Designing a minibinder against 2-amino-4-hydroxy-6-hydroxymethyldihydropteridine pyrophosphokinase

The chemical problem at this site is covering hydrophobic side chains on helices while accommodating the lysines, aspartates and exposed backbone around them, all of which cost energy to take out of water. The target is 2-amino-4-hydroxy-6-hydroxymethyldihydropteridine pyrophosphokinase from a Gammaproteobacteria bacterium, and the binder has 89 residues. All structures and binding effects here are model predictions, not experimental findings.

Target sequence: MNYTPLSQKAFLSIGSNIDAKTNINKVKLILDSYFDVTYSSIIQTSAEGFKGKDFLNLVCFFDTQLSPNELTLLLKKIEKSMGRTISQKGMSDRIIDLDLILYGDLIQNRDGIEVPSSDITKYKFVLEPLVEIAGDYIHPETNKTFTQSLSDLKIKP

Starting binder: MISAEQVVRRIFSKQGGRDEESIRKKIDRLKAAQEVVAGDPDEDDLLVYLVAKLFFPDDPAFLEQMRKNMSPAEQAKLAKAIAALEAAQ

Predicted complex (target, then binder):
Amino acid sequence: MNYTPLSQKAFLSIGSNIDAKTNINKVKLILDSYFDVTYSSIIQTSAEGFKGKDFLNLVCFFDTQLSPNELTLLLKKIEKSMGRTISQKGMSDRIIDLDLILYGDLIQNRDGIEVPSSDITKYKFVLEPLVEIAGDYIHPETNKTFTQSLSDLKIKP
Amino acid sequence: MISAEQVVRRIFSKQGGRDEESIRKKIDRLKAAQEVVAGDPDEDDLLVYLVAKLFFPDDPAFLEQMRKNMSPAEQAKLAKAIAALEAAQ
Repeated sequence: MNYTPLSQKAFLSIGSNIDAKTNINKVKLILDSYFDVTYSSIIQTSAEGFKGKDFLNLVCFFDTQLSPNELTLLLKKIEKSMGRTISQKGMSDRIIDLDLILYGDLIQNRDGIEVPSSDITKYKFVLEPLVEIAGDYIHPETNKTFTQSLSDLKIKP
Repeated sequence: MISAEQVVRRIFSKQGGRDEESIRKKIDRLKAAQEVVAGDPDEDDLLVYLVAKLFFPDDPAFLEQMRKNMSPAEQAKLAKAIAALEAAQ
């Protein structure tokens, strides 16, 4: 008897700093071929300051029956299909980065899968777009909404 | 299992496209190509390439990059599907 996995909401972080707008549009078309995806606005960030390349970042979510392992393998395949990053010492240029940052209520940090990703509570360029598209969603580890998490991040001790 | 119609309409919806004739034409072309690979274990990967070819026809570097990451067996199946896609123009 075949078991049909339950649908889970997966969240991705998407980034690019090589022809970033074009490469983000391409990866969105690929993801839309697989899933019914909700995307945030695109955020432009400086890499580490002036003279760095501009990073474009966004997040998205979609429902899937793929397991976390199957989804991670698919994301790696998509990155590979768009071309390998030509790495330079000390700085990583990325045609496209696709990171699984949240998968339902799963808490796991093994086998190359870290969900919930620590980036969610660490970086405004991840958390702000999450608030835009899913502000009321509850982080399974902190039990705070993304909106509450953003308020905490903006308030410095 | 997503249909050719759902994929094309989903993509047009997100791009703000409203030209039903263009939408229908892409659906028909993708359906013809999808039938060639229907039931194949690689169907999803082949479909993704076909969608990219429909929406980025003038970007041969992108299409070649995607194609080169496929196995020789996938590439052989893709050639048949592309022929069907082009025949349905």

Mutations always refer to the binder. A script chooses them and applies them to the incumbent, meaning the best design so far.

1. First comes the Phe56Leu, Phe62Leu variant. Predicted verdict: an impaired binder. Loop residue 56 keeps target Leu29 but loses Lys26, while residue 62 in helix 4 trades target Lys26 and Ile30 for Met82. The smaller leucines probably cover this patch less well, though their effects are not separated here. The starting design stays.

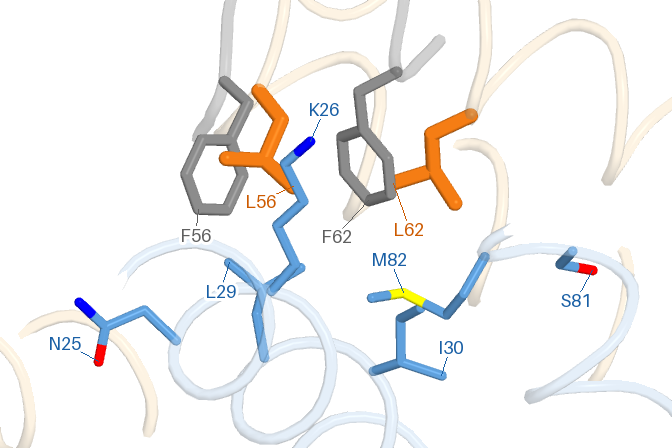
Phe62Leu and Phe56Leu, with old side chains in gray, new ones in orange, and target residues including Lys26, Leu29, Ile30 and Met82 in blue. Throughout, dashed lines are the polar contacts of just the one model drawn; the discussion ignores those that don't recur across predictions.

2. With Arg10Lys and Asp59Glu in place, predicted binding falls sharply. In helix 1, Arg10 hydrogen-bonds to the backbone of target Asp32 and Phe35. Lysine instead makes salt bridges to target Asp32 and Asp36 and bonds to the Val37 backbone. Loop residue 59 keeps its salt bridge to target Lys26, so suspicion falls on the loss of arginine's branched hydrogen-bond donor, without clearing Asp59Glu.

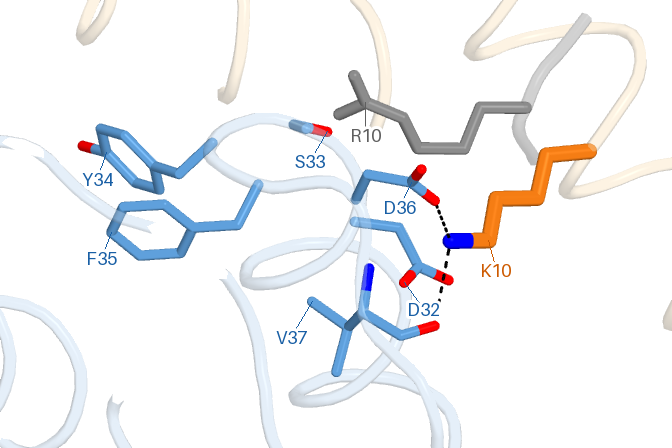
Arg10Lys beside target Asp32, Phe35, Asp36 and Val37.

3. It seems from the model that Arg10Glu and Val48Gln, placed in the incumbent, are highly unfavorable to binding. The binder cannot be placed reliably, so the new contacts are unknown. Plausibly, glutamate is repelled by target Asp32 and Asp36, and glutamine is too polar where Val48, in helix 3, rests against target Ile30 and Tyr34.

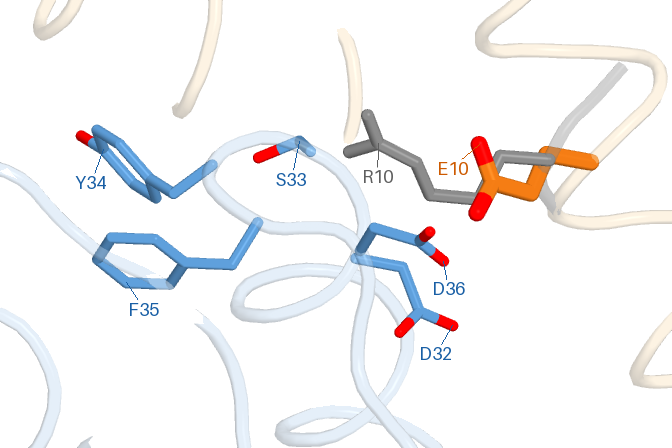
Arg10Glu with target Asp32, Phe35 and Asp36.

4. Applied to the incumbent, Lys14Arg and Gln65Leu are predicted to disfavor binding. At position 14 in helix 1, arginine keeps lysine's contacts with target Asp32, Tyr39 and the Val37 backbone, but drops the Asp36 salt bridge. In helix 4, Leu65 still meets target Met82 and Gly83 and adds Ser81, but has no polar amide. Either change could be responsible.

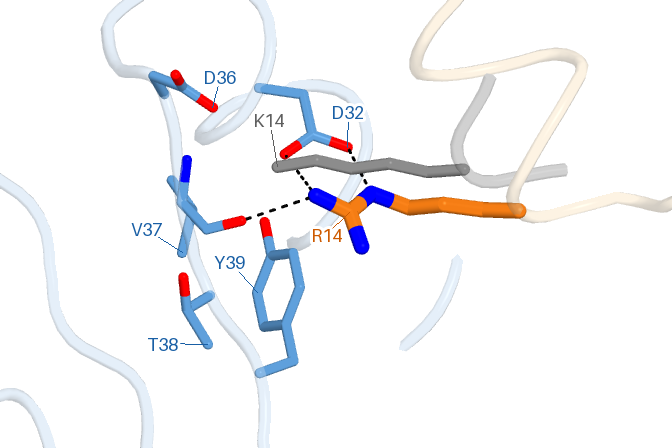
Lys14Arg near target Asp32, Asp36, Val37 and Tyr39.

5. Against the target, the Asn69Glu variant is expected to perform on par with the incumbent. This loop residue loses its hydrogen bond to the backbone of target Lys80 but still lies against Lys80 and Ser81. That bond appears to contribute little. A tie is not carried forward, so Asn69 stays.

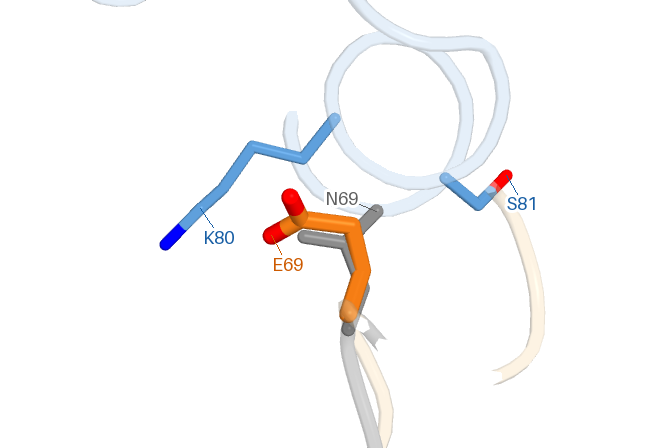
Asn69Glu beside target Lys80 and Ser81.

6. Our calculations indicate that Phe55Val with Phe56Leu is roughly neutral toward complex formation. Residue 55 in helix 3 and its neighbor both still touch target Leu29, although Leu56 loses target Lys26. Elsewhere, binder Ile2, Val48 and Phe62 gain contacts while Lys14 and Val51 lose some, which may balance out. Neither mutation is kept.

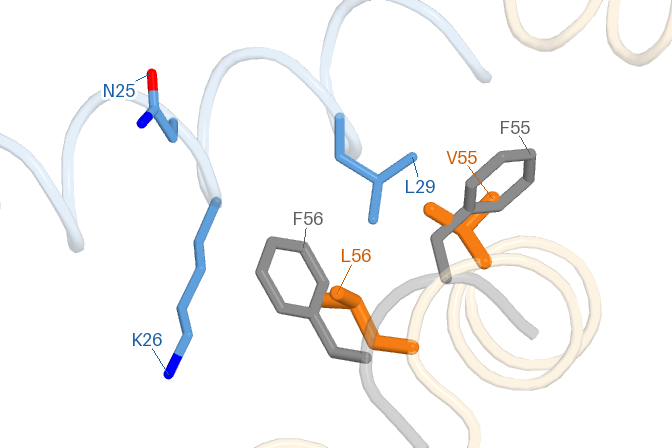
Phe56Leu and Phe55Val with target Asn25, Lys26 and Leu29.

7. Next is the Asp45Glu, Val51Lys variant. Predicted verdict: a severely impaired binder. Both positions lie in helix 3. Residue 45 loses its salt bridge to target Lys77 and its hydrogen bond to Tyr34, which it now only grazes. Lys51 keeps valine's contact with target Leu29 and adds a hydrogen bond to Ser33, probably poor compensation for bringing a charge against a leucine.

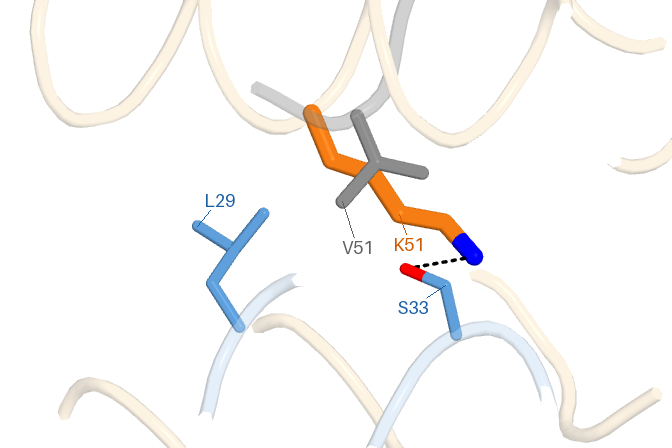
Val51Lys next to target Leu29 and Ser33.

8. With Phe56Leu alone in place, modelled binding stays about level, and the incumbent stands. Leucine again holds target Leu29 and releases Lys26, while binder Gln65 gains hydrogen bonds to the target backbone. The ring at 56 looks dispensable, which points to Phe62Leu, alone or in combination, as the trouble in variant 1.

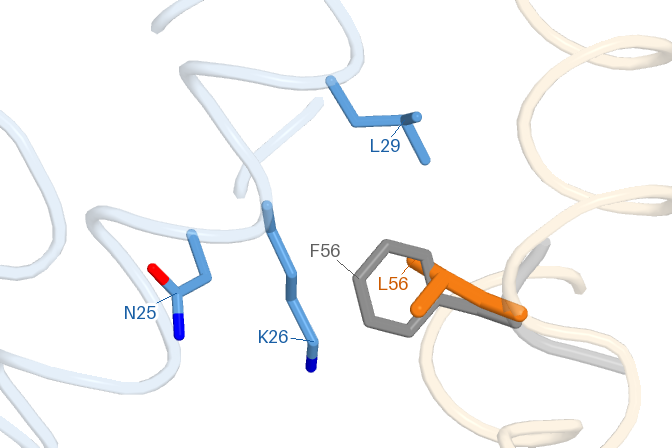
Phe56Leu with target Asn25, Lys26 and Leu29.

9. Val48Glu and Gln65Leu together seem strongly unfavorable to predicted binding. Glu48 keeps valine's contact with target Ile30 and replaces its packing against Tyr34 with hydrogen bonds to Tyr34 and Ser81. Leu65 retains only target Gly83. Burying a carboxylate likely costs more than those bonds repay, though Gln65Leu may share the blame.

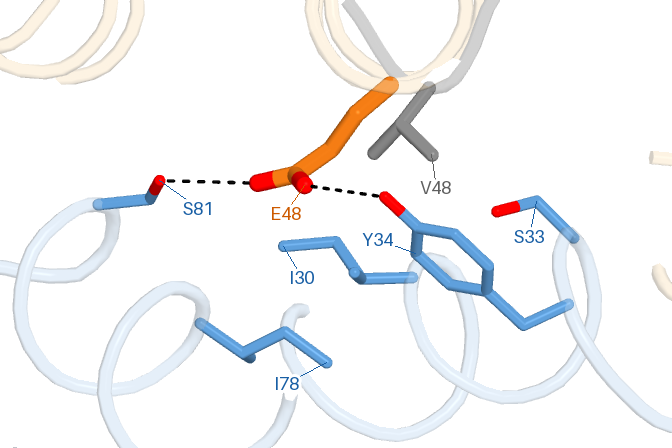
Val48Glu among target Ile30, Tyr34, Ile78 and Ser81.

10. Applied to the incumbent, Phe55Leu and Gln65Leu heavily disfavor computed binding. Leu55 still reaches target Leu29, and Leu65 adds target Ser81 to Met82 and Gly83. Binder Lys14 and Val51 lose some packing, but they also do so in the neutral variant 6. The contacts do not explain a drop this large.

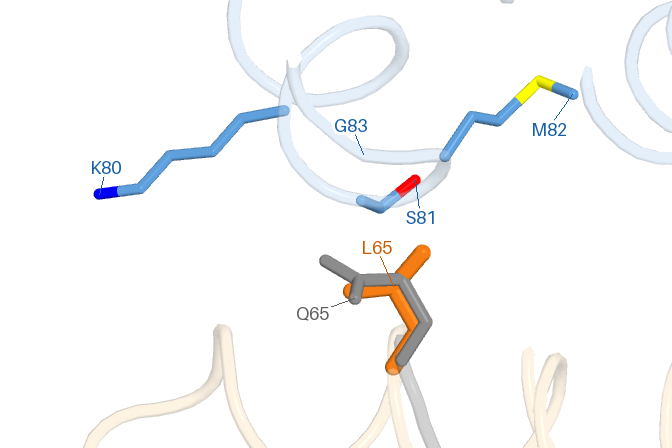
Gln65Leu alongside target Ser81, Met82 and Gly83.

11. The Arg10Phe, Gln65His variant is predicted to perform far worse against the target than the incumbent. No trustworthy arrangement of the complex emerges. A phenylalanine side chain cannot donate Arg10's hydrogen bonds to the target backbone, a reasonable explanation, but histidine's effect near target Met82 and Gly83 is unknown.

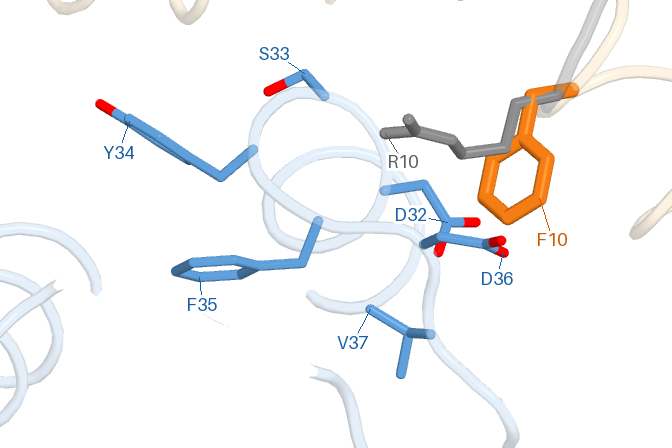
Arg10Phe with target Asp32, Phe35 and Asp36.

12. Our calculations indicate that Asp45Glu alone favors complex formation, and it joins the incumbent. Glutamate keeps the salt bridge to target Lys77, giving up packing against that lysine and the hydrogen bond to target Tyr34. Binder Val48 gains target Ser33. The longer side chain may let the charges pair more comfortably. This also implicates Val51Lys, at least in that pairing, in the loss in variant 7.

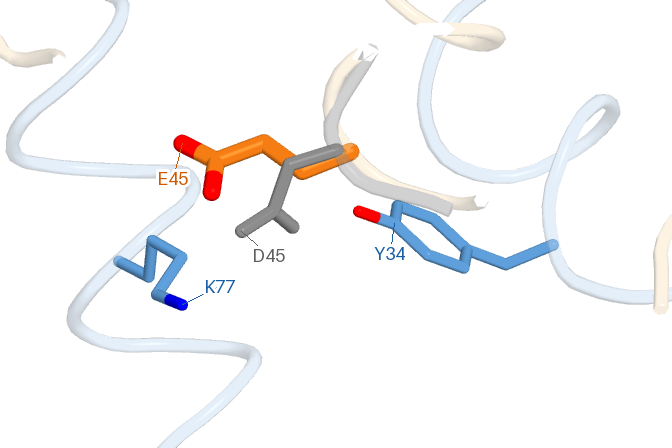
Asp45Glu with target Tyr34 and Lys77.

13. Now take the Lys14Ile, Gln65Met variant. Predicted verdict: a greatly impaired binder. In the current incumbent, Lys14 forms a salt bridge with target Asp32 and a hydrogen bond to the Val37 backbone. Isoleucine makes neither and merely brushes target Lys28, Asp32 and Tyr39. Met65 keeps target Gly83 and exchanges Met82 for Ser81. Both mutations remove polar groups, and both may contribute.

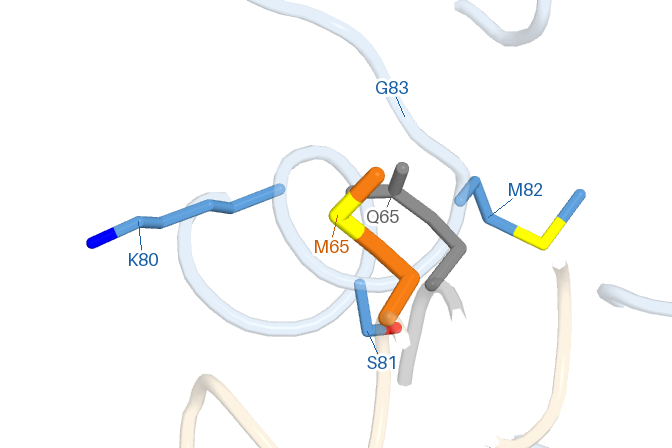
Gln65Met near target Ser81, Met82 and Gly83.

14. With Gln65Tyr in place, expected binding falls steeply. Tyrosine preserves the contacts with target Met82 and Gly83 and adds a hydrogen bond to the Arg84 backbone, while binder Val48 loses target Ser33. The bulky ring might shift how the binder sits, but the contacts give no clear reason for so large a loss.

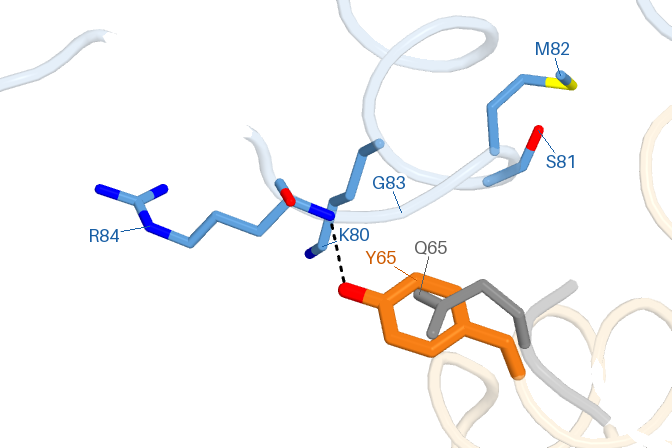
Gln65Tyr beside target Met82, Gly83 and Arg84.

15. It seems that Lys14Phe, placed in the incumbent, is very unfavorable to modelled binding. The ring settles against target Lys28, and the Asp32 salt bridge and Val37 backbone bond disappear. New contacts from binder Met1, Arg10 and Asp44 do not make up the difference. This single mutation suggests that position 14 needs a positively charged hydrogen-bond donor.

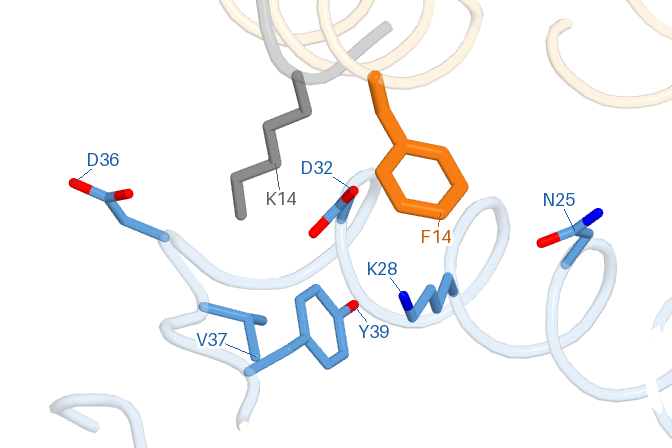
Lys14Phe among target Lys28, Asp32, Val37 and Tyr39.

16. Applied alone to the incumbent, Gln65Met is computed to disfavor binding. Methionine keeps target Met82 and Gly83 and adds Ser81, so lost packing is an unlikely cause. Glutamine's amide probably suits this stretch of backbone better. The drop is smaller than in variant 13, suggesting that Lys14Ile does additional harm there.

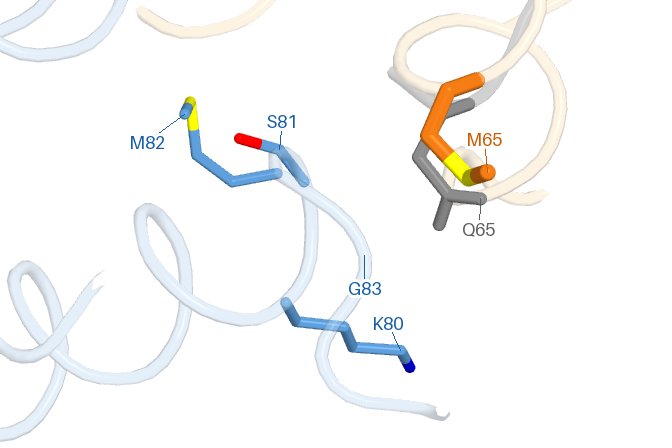
Gln65Met with target Lys80, Ser81, Met82 and Gly83.

17. Against the target, the Phe62Trp variant is predicted to perform worse than the incumbent. Tryptophan retains target Lys26 and Ile30, reaches Met82 and hydrogen-bonds to the Ser81 backbone. Meanwhile binder Gln65 loses target Met82, and binder Val48 loses target Ser33. The larger ring may gain its contacts at its neighbors' expense.

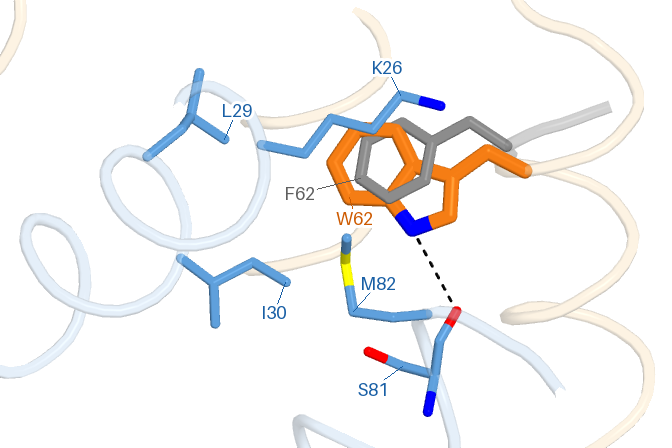
Phe62Trp among target Lys26, Ile30, Ser81 and Met82.

18. Our calculations indicate that Lys14Arg with Phe56Tyr favors complex formation, and both are kept. Arginine preserves the salt bridge to target Asp32 and the Val37 backbone bond, and adds packing against Tyr39. Tyr56 covers target Lys26 and Leu29 as phenylalanine does, with no new hydrogen bond to the target. Neither mutation is tested alone, and Lys14Arg also appears in the weaker variant 4 alongside Gln65Leu, so the credit belongs to the pair.

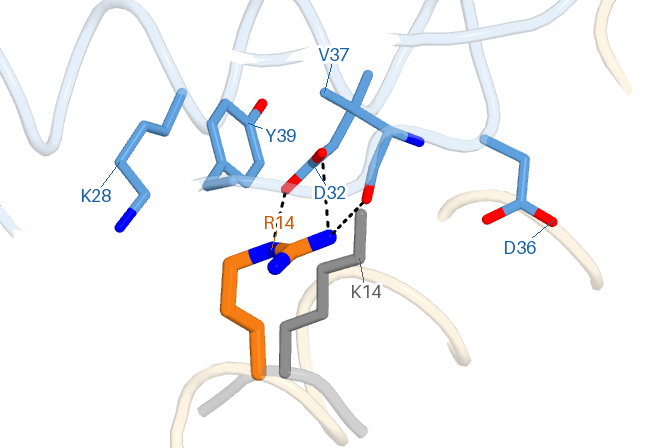
Lys14Arg beside target Asp32, Val37 and Tyr39.

The best design overall carries Lys14Arg, Asp45Glu and Phe56Tyr. It is predicted to bind far better than the starting design, and its interface is modelled with confidence.

Final binder: MISAEQVVRRIFSRQGGRDEESIRKKIDRLKAAQEVVAGDPDEDELLVYLVAKLFYPDDPAFLEQMRKNMSPAEQAKLAKAIAALEAAQ

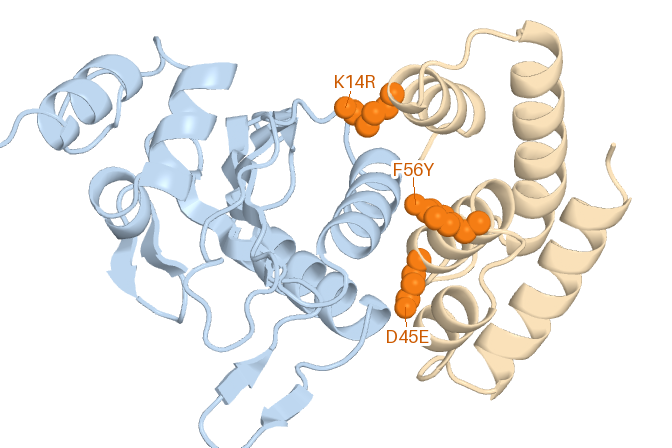
The whole final complex, with the target pale blue, the binder pale orange, and the Lys14Arg, Asp45Glu and Phe56Tyr side chains as orange spheres.

So what does this target want? Around target Asp32 and the loop that follows, the predictions favor positively charged donors that also reach the backbone: arginine at binder position 10, and arginine or lysine at 14. Every replacement of Arg10 fares badly, although each comes with a second mutation. Opposite the target's lysines, the favored design has acids, with Glu45 preferred over aspartate at target Lys77, and Asp59 facing target Lys26.

Over target Leu29, Ile30 and Tyr34, the predictions favor keeping the binder's hydrophobic Val48, Val51 and Phe62. Positions 55 and 56 are more forgiving, tolerating valine and leucine respectively, with phenylalanine and tyrosine in the best design. Beside target Met82 and Gly83, glutamine is favored at binder position 65, where it finally hydrogen-bonds to the target's Lys80 backbone.

The predictions argue against charged or polar residues at 48 and 51, hydrophobic ones at 14, and hydrophobic or aromatic ones at 65. They also warn against choosing a side chain just because it adds a hydrogen bond, since Tyr65 and Trp62 each do so while lowering predicted binding.